User: The target is a cyclic nucleotide-binding domain-containing protein from Nocardioidaceae: MRRDRFAPDPETIARLKELSGLNDNDVQKVAELGRLVHLPDSWSLILETTPADAAYYILEGEVSVRRGGEEVATLGPGTFIGEAAIMNHSIRSAAVVTKTEVTALNFTPESGRELVAAVPSIGEAIAEADAERTADNAGE

The starting nanobody, numbered sequentially along its chain, is: QVQLVETGGGLVQPGGSLRLSCTASGFVSSLGRMTWYRQAPGKQRELVAVIYILSGSTNYTDSVRGRFTISRDNTKNMVYLQMNSLKPEDTAVYYCNVGGLSSWGQGTQVTVSS

The predicted pose of the binder on its target:
Amino acid sequence: MRRDRFAPDPETIARLKELSGLNDNDVQKVAELGRLVHLPDSWSLILETTPADAAYYILEGEVSVRRGGEEVATLGPGTFIGEAAIMNHSIRSAAVVTKTEVTALNFTPESGRELVAAVPSIGEAIAEADAERTADNAGE
Amino acid sequence: QVQLVETGGGLVQPGGSLRLSCTASGFVSSLGRMTWYRQAPGKQRELVAVIYILSGSTNYTDSVRGRFTISRDNTKNMVYLQMNSLKPEDTAVYYCNVGGLSSWGQGTQVTVSS
């Protein structure tokens, strides 16, 4: 349906393959399920303590991860942001703001679930990351 | 603030081995890749080895393939580089990177000389 509104361009496919190490079939699926977005610097991707409604895979640029107004990390290409929208986490634990212009693939909770079903290795990676974060919180 | 700390470097004779370790502290929730880079004096920083978390695969630059092995701890807080059959041209400062972080640690010096 909406996933094929704009066919993935060769540059996006090549960059995604370079960053993710996924095979050609899986790269195609990721590019088709994601929506390519171009964001200016200083753009809020994710607001702390808001409902999880979007995830992003960064293709170009850098983002700042912020907690309580403090920058706790800066992340660049090849980073999956906001995976809580895919794993049923309802509240974001950090804000994410662009530091440069950013090119990314955007996923909704619906397209994120399709992504995990279509590319099992991504689902496994997300589940492991979520389990580690949940264990860390519980140990507090 | 995520801090990257590389250890395990040192002086070794040609043909020797070293195991480098990388610890990331602070916020670490990356679904990206884990990498080792190196930088020799007067040269650009170059990729040495990578683990792609989303695919589970690994890759190496041609000059180290078959001699170096990248791996990670089950907890995913540690990344290692096993370096075997070391050559003088492997002499460099080695840096790790986790999840595409924009910052770098201080690196660990590897010197291969007789």

Model: All structures and binding effects here are computed predictions, not measurements.

User: What's the predicted effect of mutating the nanobody's valine 28 to threonine, and leucine 31, tyrosine 52 and leucine 54 to phenylalanine?

Model: Strongly negative. In the starting design, our reference, Leu31 in CDR1 and Leu54 in CDR2 lie against a hydrophobic target patch around Phe80. Rigid rings might fit poorly there, but the variant has no reliable placement, so the cause is uncertain.

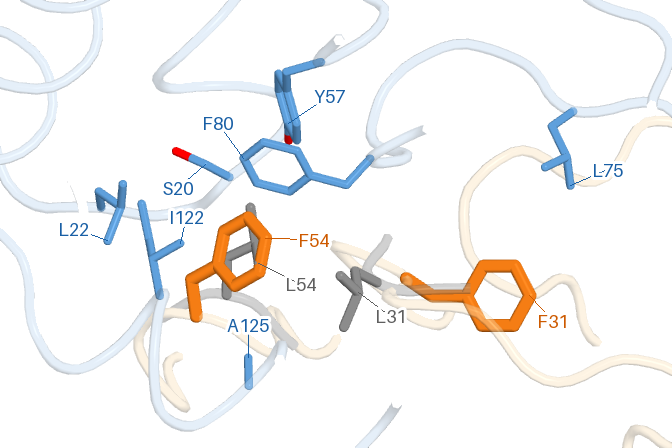
Leucines 31 and 54 to phenylalanine near target Phe80 and Ile122, with old side chains gray, new ones orange and the target blue. Only one of the repeated predictions is pictured each time, with dashes for its possible hydrogen bonds; the text counts only contacts that most of the models share.

User: Does serine 102 to tyrosine weaken or strengthen predicted binding?

Model: It weakens it. This CDR3 serine hydrogen-bonds to target Glu62. Tyrosine keeps the backbone bond to target Thr74 but merely rests against Glu62, and the ring apparently doesn't repay the lost bond.

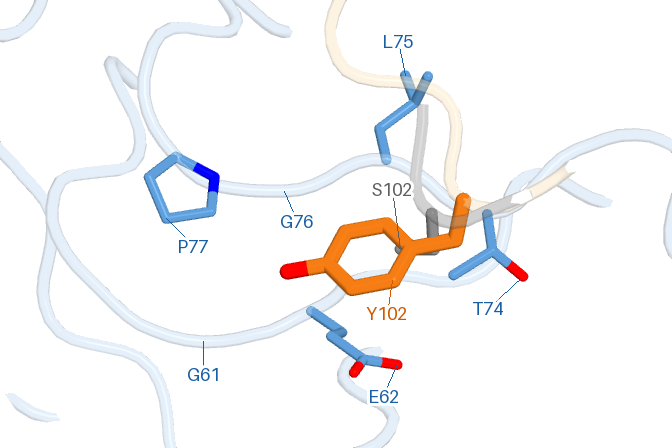
Serine 102 to tyrosine, beside target Glu62, Thr74 and Gly76.

User: What do phenylalanine 27 to tyrosine, glycine 32 to histidine, glycine 100 to threonine and serine 102 to glutamine do to affinity?

Model: They're predicted to reduce it. Tyr27 keeps its hydrophobic contacts and His32 reaches target Thr79, but positions 100 and 102 lose their bonds to target Gly76, Thr74 and Glu62. That loosening of CDR3 may outweigh the gains.

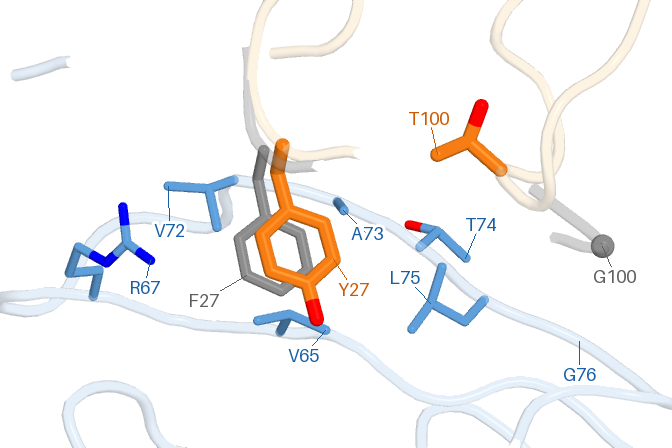
Phenylalanine 27 to tyrosine and glycine 100 to threonine, along target Val65 and Val72 through Gly76.

User: Is binding worse or better with leucine 31, tyrosine 52 and leucine 54 to phenylalanine, plus glycine 99 to asparagine?

Model: Much worse, as modelled. No dependable complex emerges. The phenylalanines are shared with the first variant, which makes them suspects as a group.

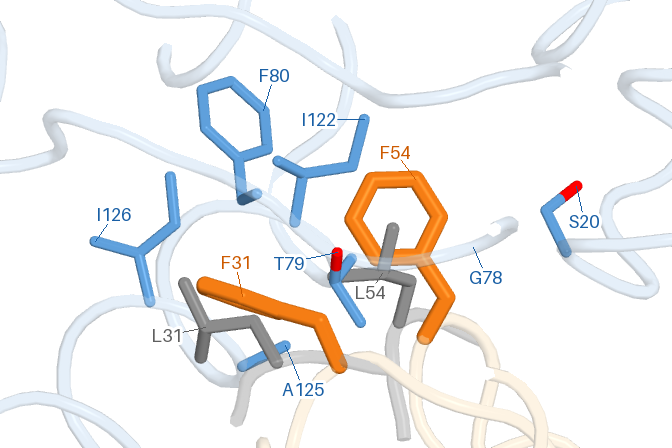
Leucines 31 and 54 to phenylalanine, near target Phe80, Ile122 and Ile126.

User: Is serine 55 to alanine something I'd regret ordering?

Model: No, predicted binding improves, and this becomes the reference. The CDR2 serine hydrogen-bonds to the backbone of target Ser20 and Gly21, while alanine just nestles against target Gly21 and Leu22. Those bonds may not cover the cost of stripping water from a hydroxyl.

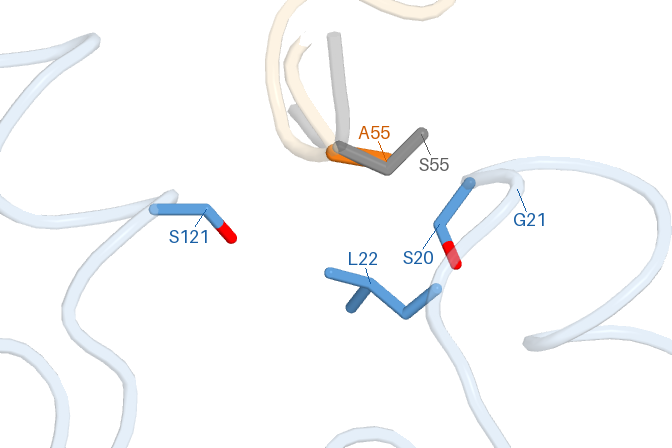
Serine 55 to alanine, beside target Ser20, Gly21 and Leu22.

User: What's the effect of serine 29 to asparagine, serine 30 to glycine, tyrosine 52 to lysine and glycine 100 to serine?

Model: Strongly negative in the prediction. The reference lays Tyr52 across target Leu19 through Gly21 and bonds Gly100 to target Gly76. Either loss could matter, but the variant's position is too uncertain to tell.

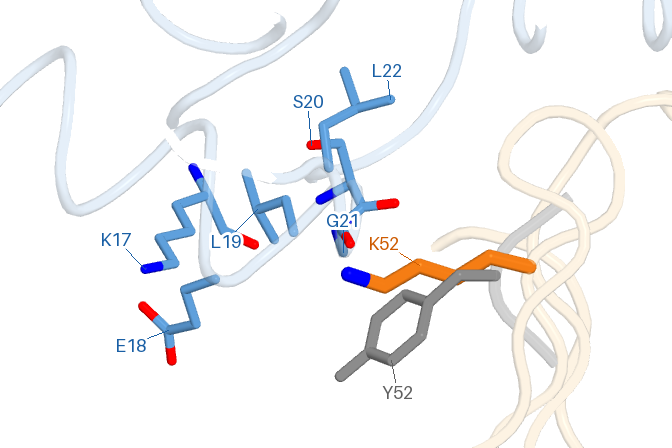
Tyrosine 52 to lysine near target Leu19 through Gly21, with the variant overlaid on the reference pose.

User: Does leucine 54 to tryptophan weaken or strengthen binding?

Model: It strengthens predicted binding and is carried forward. Tryptophan keeps leucine's contacts with target Tyr57, Phe80 and Ile122 and its backbone bond to Ser121, while reaching target Ser20 and Val30. The larger ring probably fills this hydrophobic site more completely. Binder Leu31 also gains a backbone bond to target Phe80.

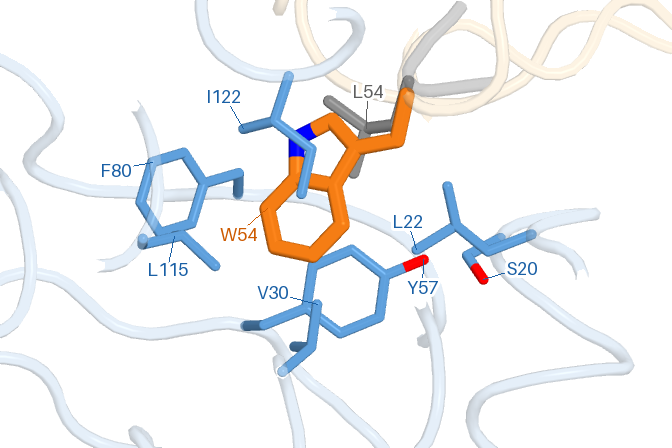
Leucine 54 to tryptophan, among target Val30, Tyr57, Phe80 and Ile122.

User: What happens to affinity with phenylalanine 27 to methionine, glycine 32 to serine, alanine 55 to lysine and serine 102 to leucine?

Model: Predicted affinity falls sharply, and no trustworthy arrangement appears. A long, charged lysine may not suit alanine's spot against target Gly21 and Leu22, though any of these mutations could contribute.

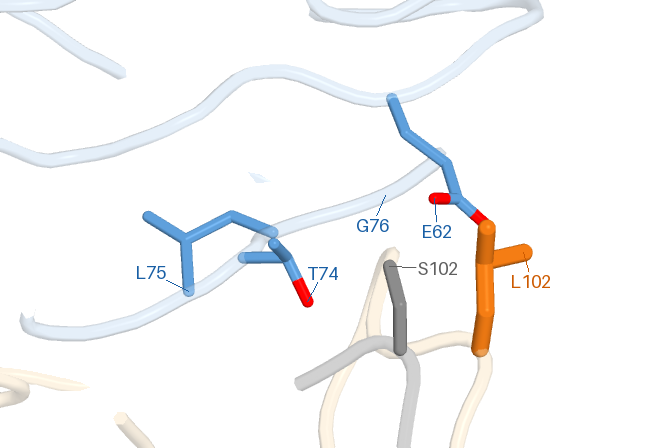
Serine 102 to leucine near target Glu62 and Thr74, with the variant overlaid on the reference pose.

User: Is binding worse or better with tyrosine 52 to lysine, tryptophan 54 to leucine, glycine 56 to asparagine and serine 57 to threonine?

Model: The prediction is far worse. Lys52 bonds to the backbone of target Glu18 but leaves Leu19 and Gly21, and Leu54 gives up target Ser20 and Val30. Asn56 and Thr57 make no lasting contact. Losing the aromatic surface plausibly explains the drop.

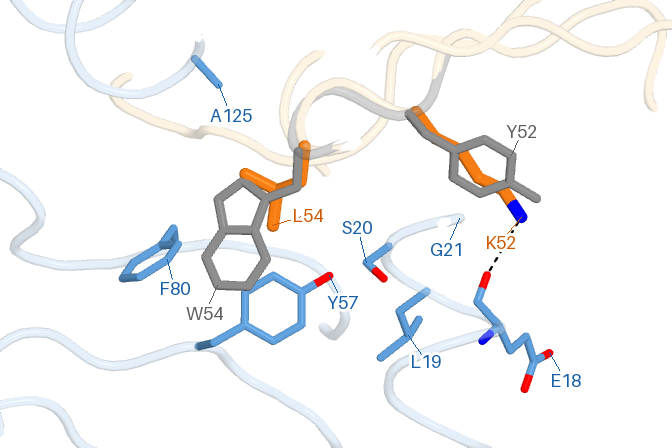
Tryptophan 54 to leucine and tyrosine 52 to lysine, near target Glu18 through Gly21, Tyr57 and Phe80.

User: Would I regret ordering isoleucine 53 to threonine?

Model: Probably, since predicted binding gets worse. Both side chains only graze the target near Ala125, so local contacts don't explain it. Farther away, binder Ser102 loses its bond to target Gly76, hinting at a shifted fit.

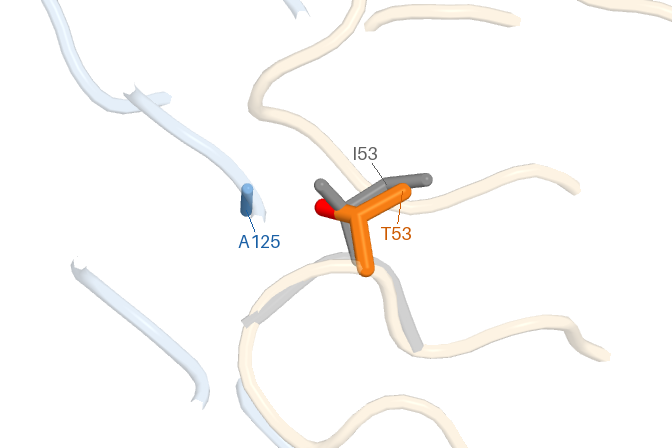
Isoleucine 53 to threonine, beside target Ala125.

User: What's the effect of arginine 33 to asparagine, serine 57 to threonine, leucine 101 to threonine and serine 102 to valine?

Model: Positive, as computed, so the reference takes them all. Thr101 bonds to the backbone of target Thr74, which leucine only brushed. Val102 drops serine's bond to target Gly76 but keeps its hold on Glu62 and Thr74. Asn33 bonds to the backbone of target Leu19 instead of Glu18, while Thr57 remains peripheral. The credit can't be divided.

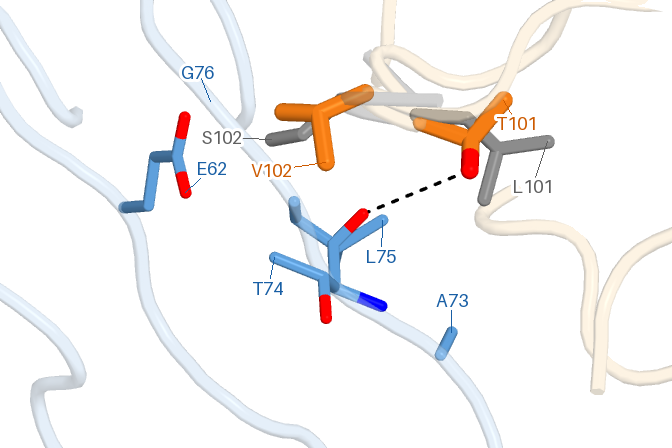
Serine 102 to valine and leucine 101 to threonine, beside target Glu62 and Thr74.

User: Does threonine 101 to isoleucine weaken or strengthen binding?

Model: Neither; the prediction is about steady, and threonine stays. The bond to target Thr74 disappears, while binder Val102 gains contact with target Leu75. Either these offset each other or that bond is worth little.

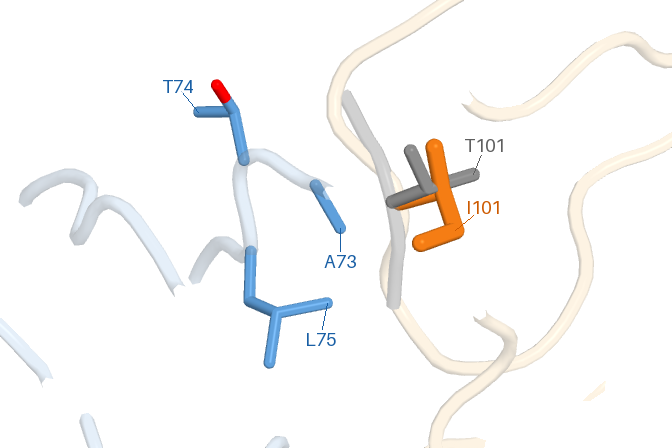
Threonine 101 to isoleucine, beside target Ala73 through Leu75.

User: What do asparagine 33 to threonine, tryptophan 54 to isoleucine, and alanine 55 and valine 102 to serine do to affinity?

Model: They greatly reduce predicted affinity. Ile54 loses target Val30 and Phe80, Thr33 loses the bond to target Leu19, and Ser102 trades its backbone bond with target Thr74 for a bond to Glu62. New hydrogen bonds elsewhere apparently don't compensate.

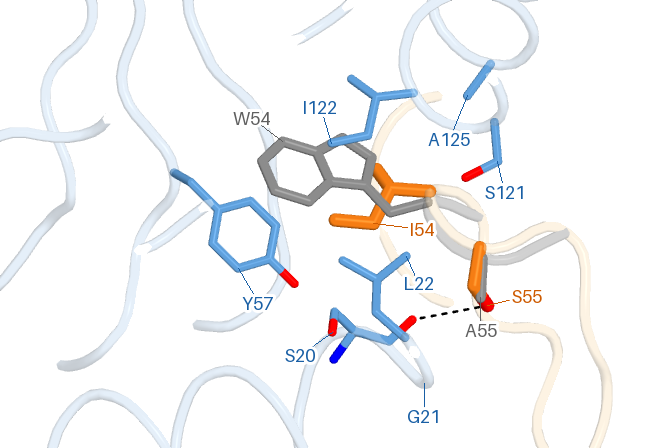
Tryptophan 54 to isoleucine and alanine 55 to serine, near target Ser20 through Leu22, Tyr57 and Ile122.

User: Is binding worse or better with phenylalanine 27 to alanine, leucine 31 to lysine, glycine 100 to arginine and valine 102 to phenylalanine?

Model: Far worse, by prediction. Ala27 abandons the target surface around Val65 and Val72. Lys31 forms a salt bridge with target Glu83, but sacrifices leucine's hydrophobic contacts and approaches the like-charged target Arg133. CDR3 also loses backbone bonds to target Thr74 and Gly76.

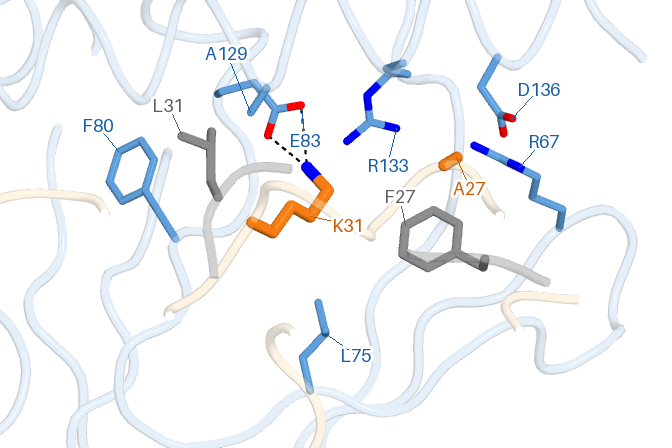
Leucine 31 to lysine and phenylalanine 27 to alanine, with target Arg67, Phe80, Glu83 and Arg133.

User: Would I regret ordering valine 28 to isoleucine, tyrosine 52 to lysine, tryptophan 54 to leucine and valine 102 to serine?

Model: Probably; modelled binding declines. Ile28 has no stable contact, Lys52 leaves target Leu19, and Leu54 misses target Val30 and Phe80. Ser102 bonds to target Glu62 instead of Thr74. Again, polar contacts seem a poor trade for the CDR2 rings.

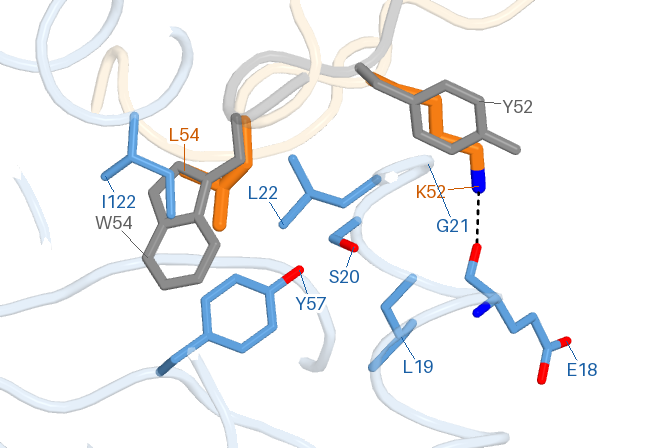
Tryptophan 54 to leucine and tyrosine 52 to lysine, near target Glu18 through Leu22, Tyr57 and Ile122.

User: What's the effect of leucine 31 to isoleucine, tryptophan 54 to leucine, alanine 55 to serine and valine 102 to tyrosine?

Model: Negative, as predicted. Ile31 preserves leucine's contacts, and Tyr102 spreads toward target Pro77. But Leu54 loses target Val30 and Phe80, and the variant undoes both CDR2 mutations that helped individually, a likely cause.

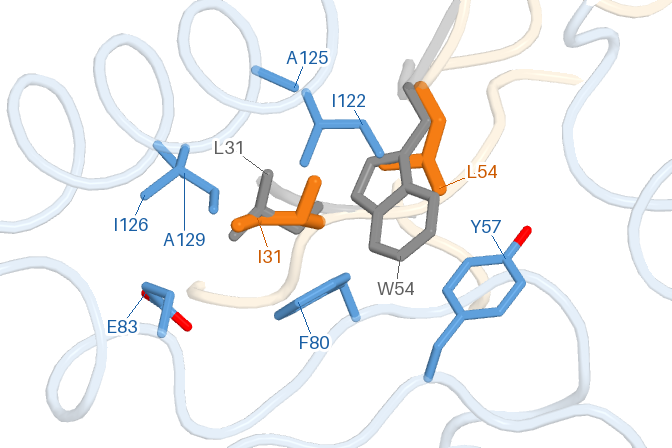
Tryptophan 54 to leucine and leucine 31 to isoleucine, among target Tyr57, Phe80, Ile122 and Ile126.

User: Which design is best overall, and what does this target want?

Model: The current reference is predicted to bind far better than the start, with a confidently modelled interface. It carries Asn33, Trp54, Ala55, Thr57, Thr101 and Val102: QVQLVETGGGLVQPGGSLRLSCTASGFVSSLGNMTWYRQAPGKQRELVAVIYIWAGTTNYTDSVRGRFTISRDNTKNMVYLQMNSLKPEDTAVYYCNVGGTVSWGQGTQVTVSS

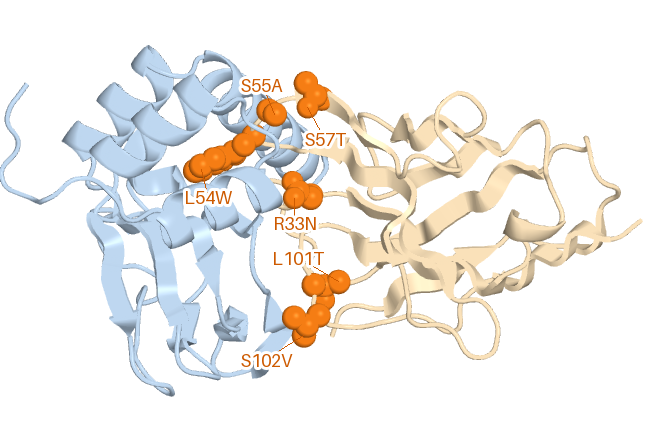
The final complex, with the target pale blue, the binder pale orange and side chains that differ from the start as orange spheres.

The predictions favor hydrophobic coverage around target Phe80, with tryptophan at binder position 54 and an aliphatic side chain such as leucine at 31. They favor alanine at 55, against target Gly21 and Leu22. Trp54 and Ala55 have the clearest support, since each helps alone. Combined mutations also suggest keeping aromatics at 27, on target Val65 and Val72, and at 52, across target Leu19 through Gly21.

In CDR3, they favor backbone bonds to target Thr74 and Gly76, with glycine at 100 and a compact residue such as valine at 102. Position 101 accepts threonine or isoleucine. They disfavor threonine at 53, tyrosine replacing serine at 102, and combinations that put lysine at 31, 52 or 55 or phenylalanine at 31, 52 and 54 together.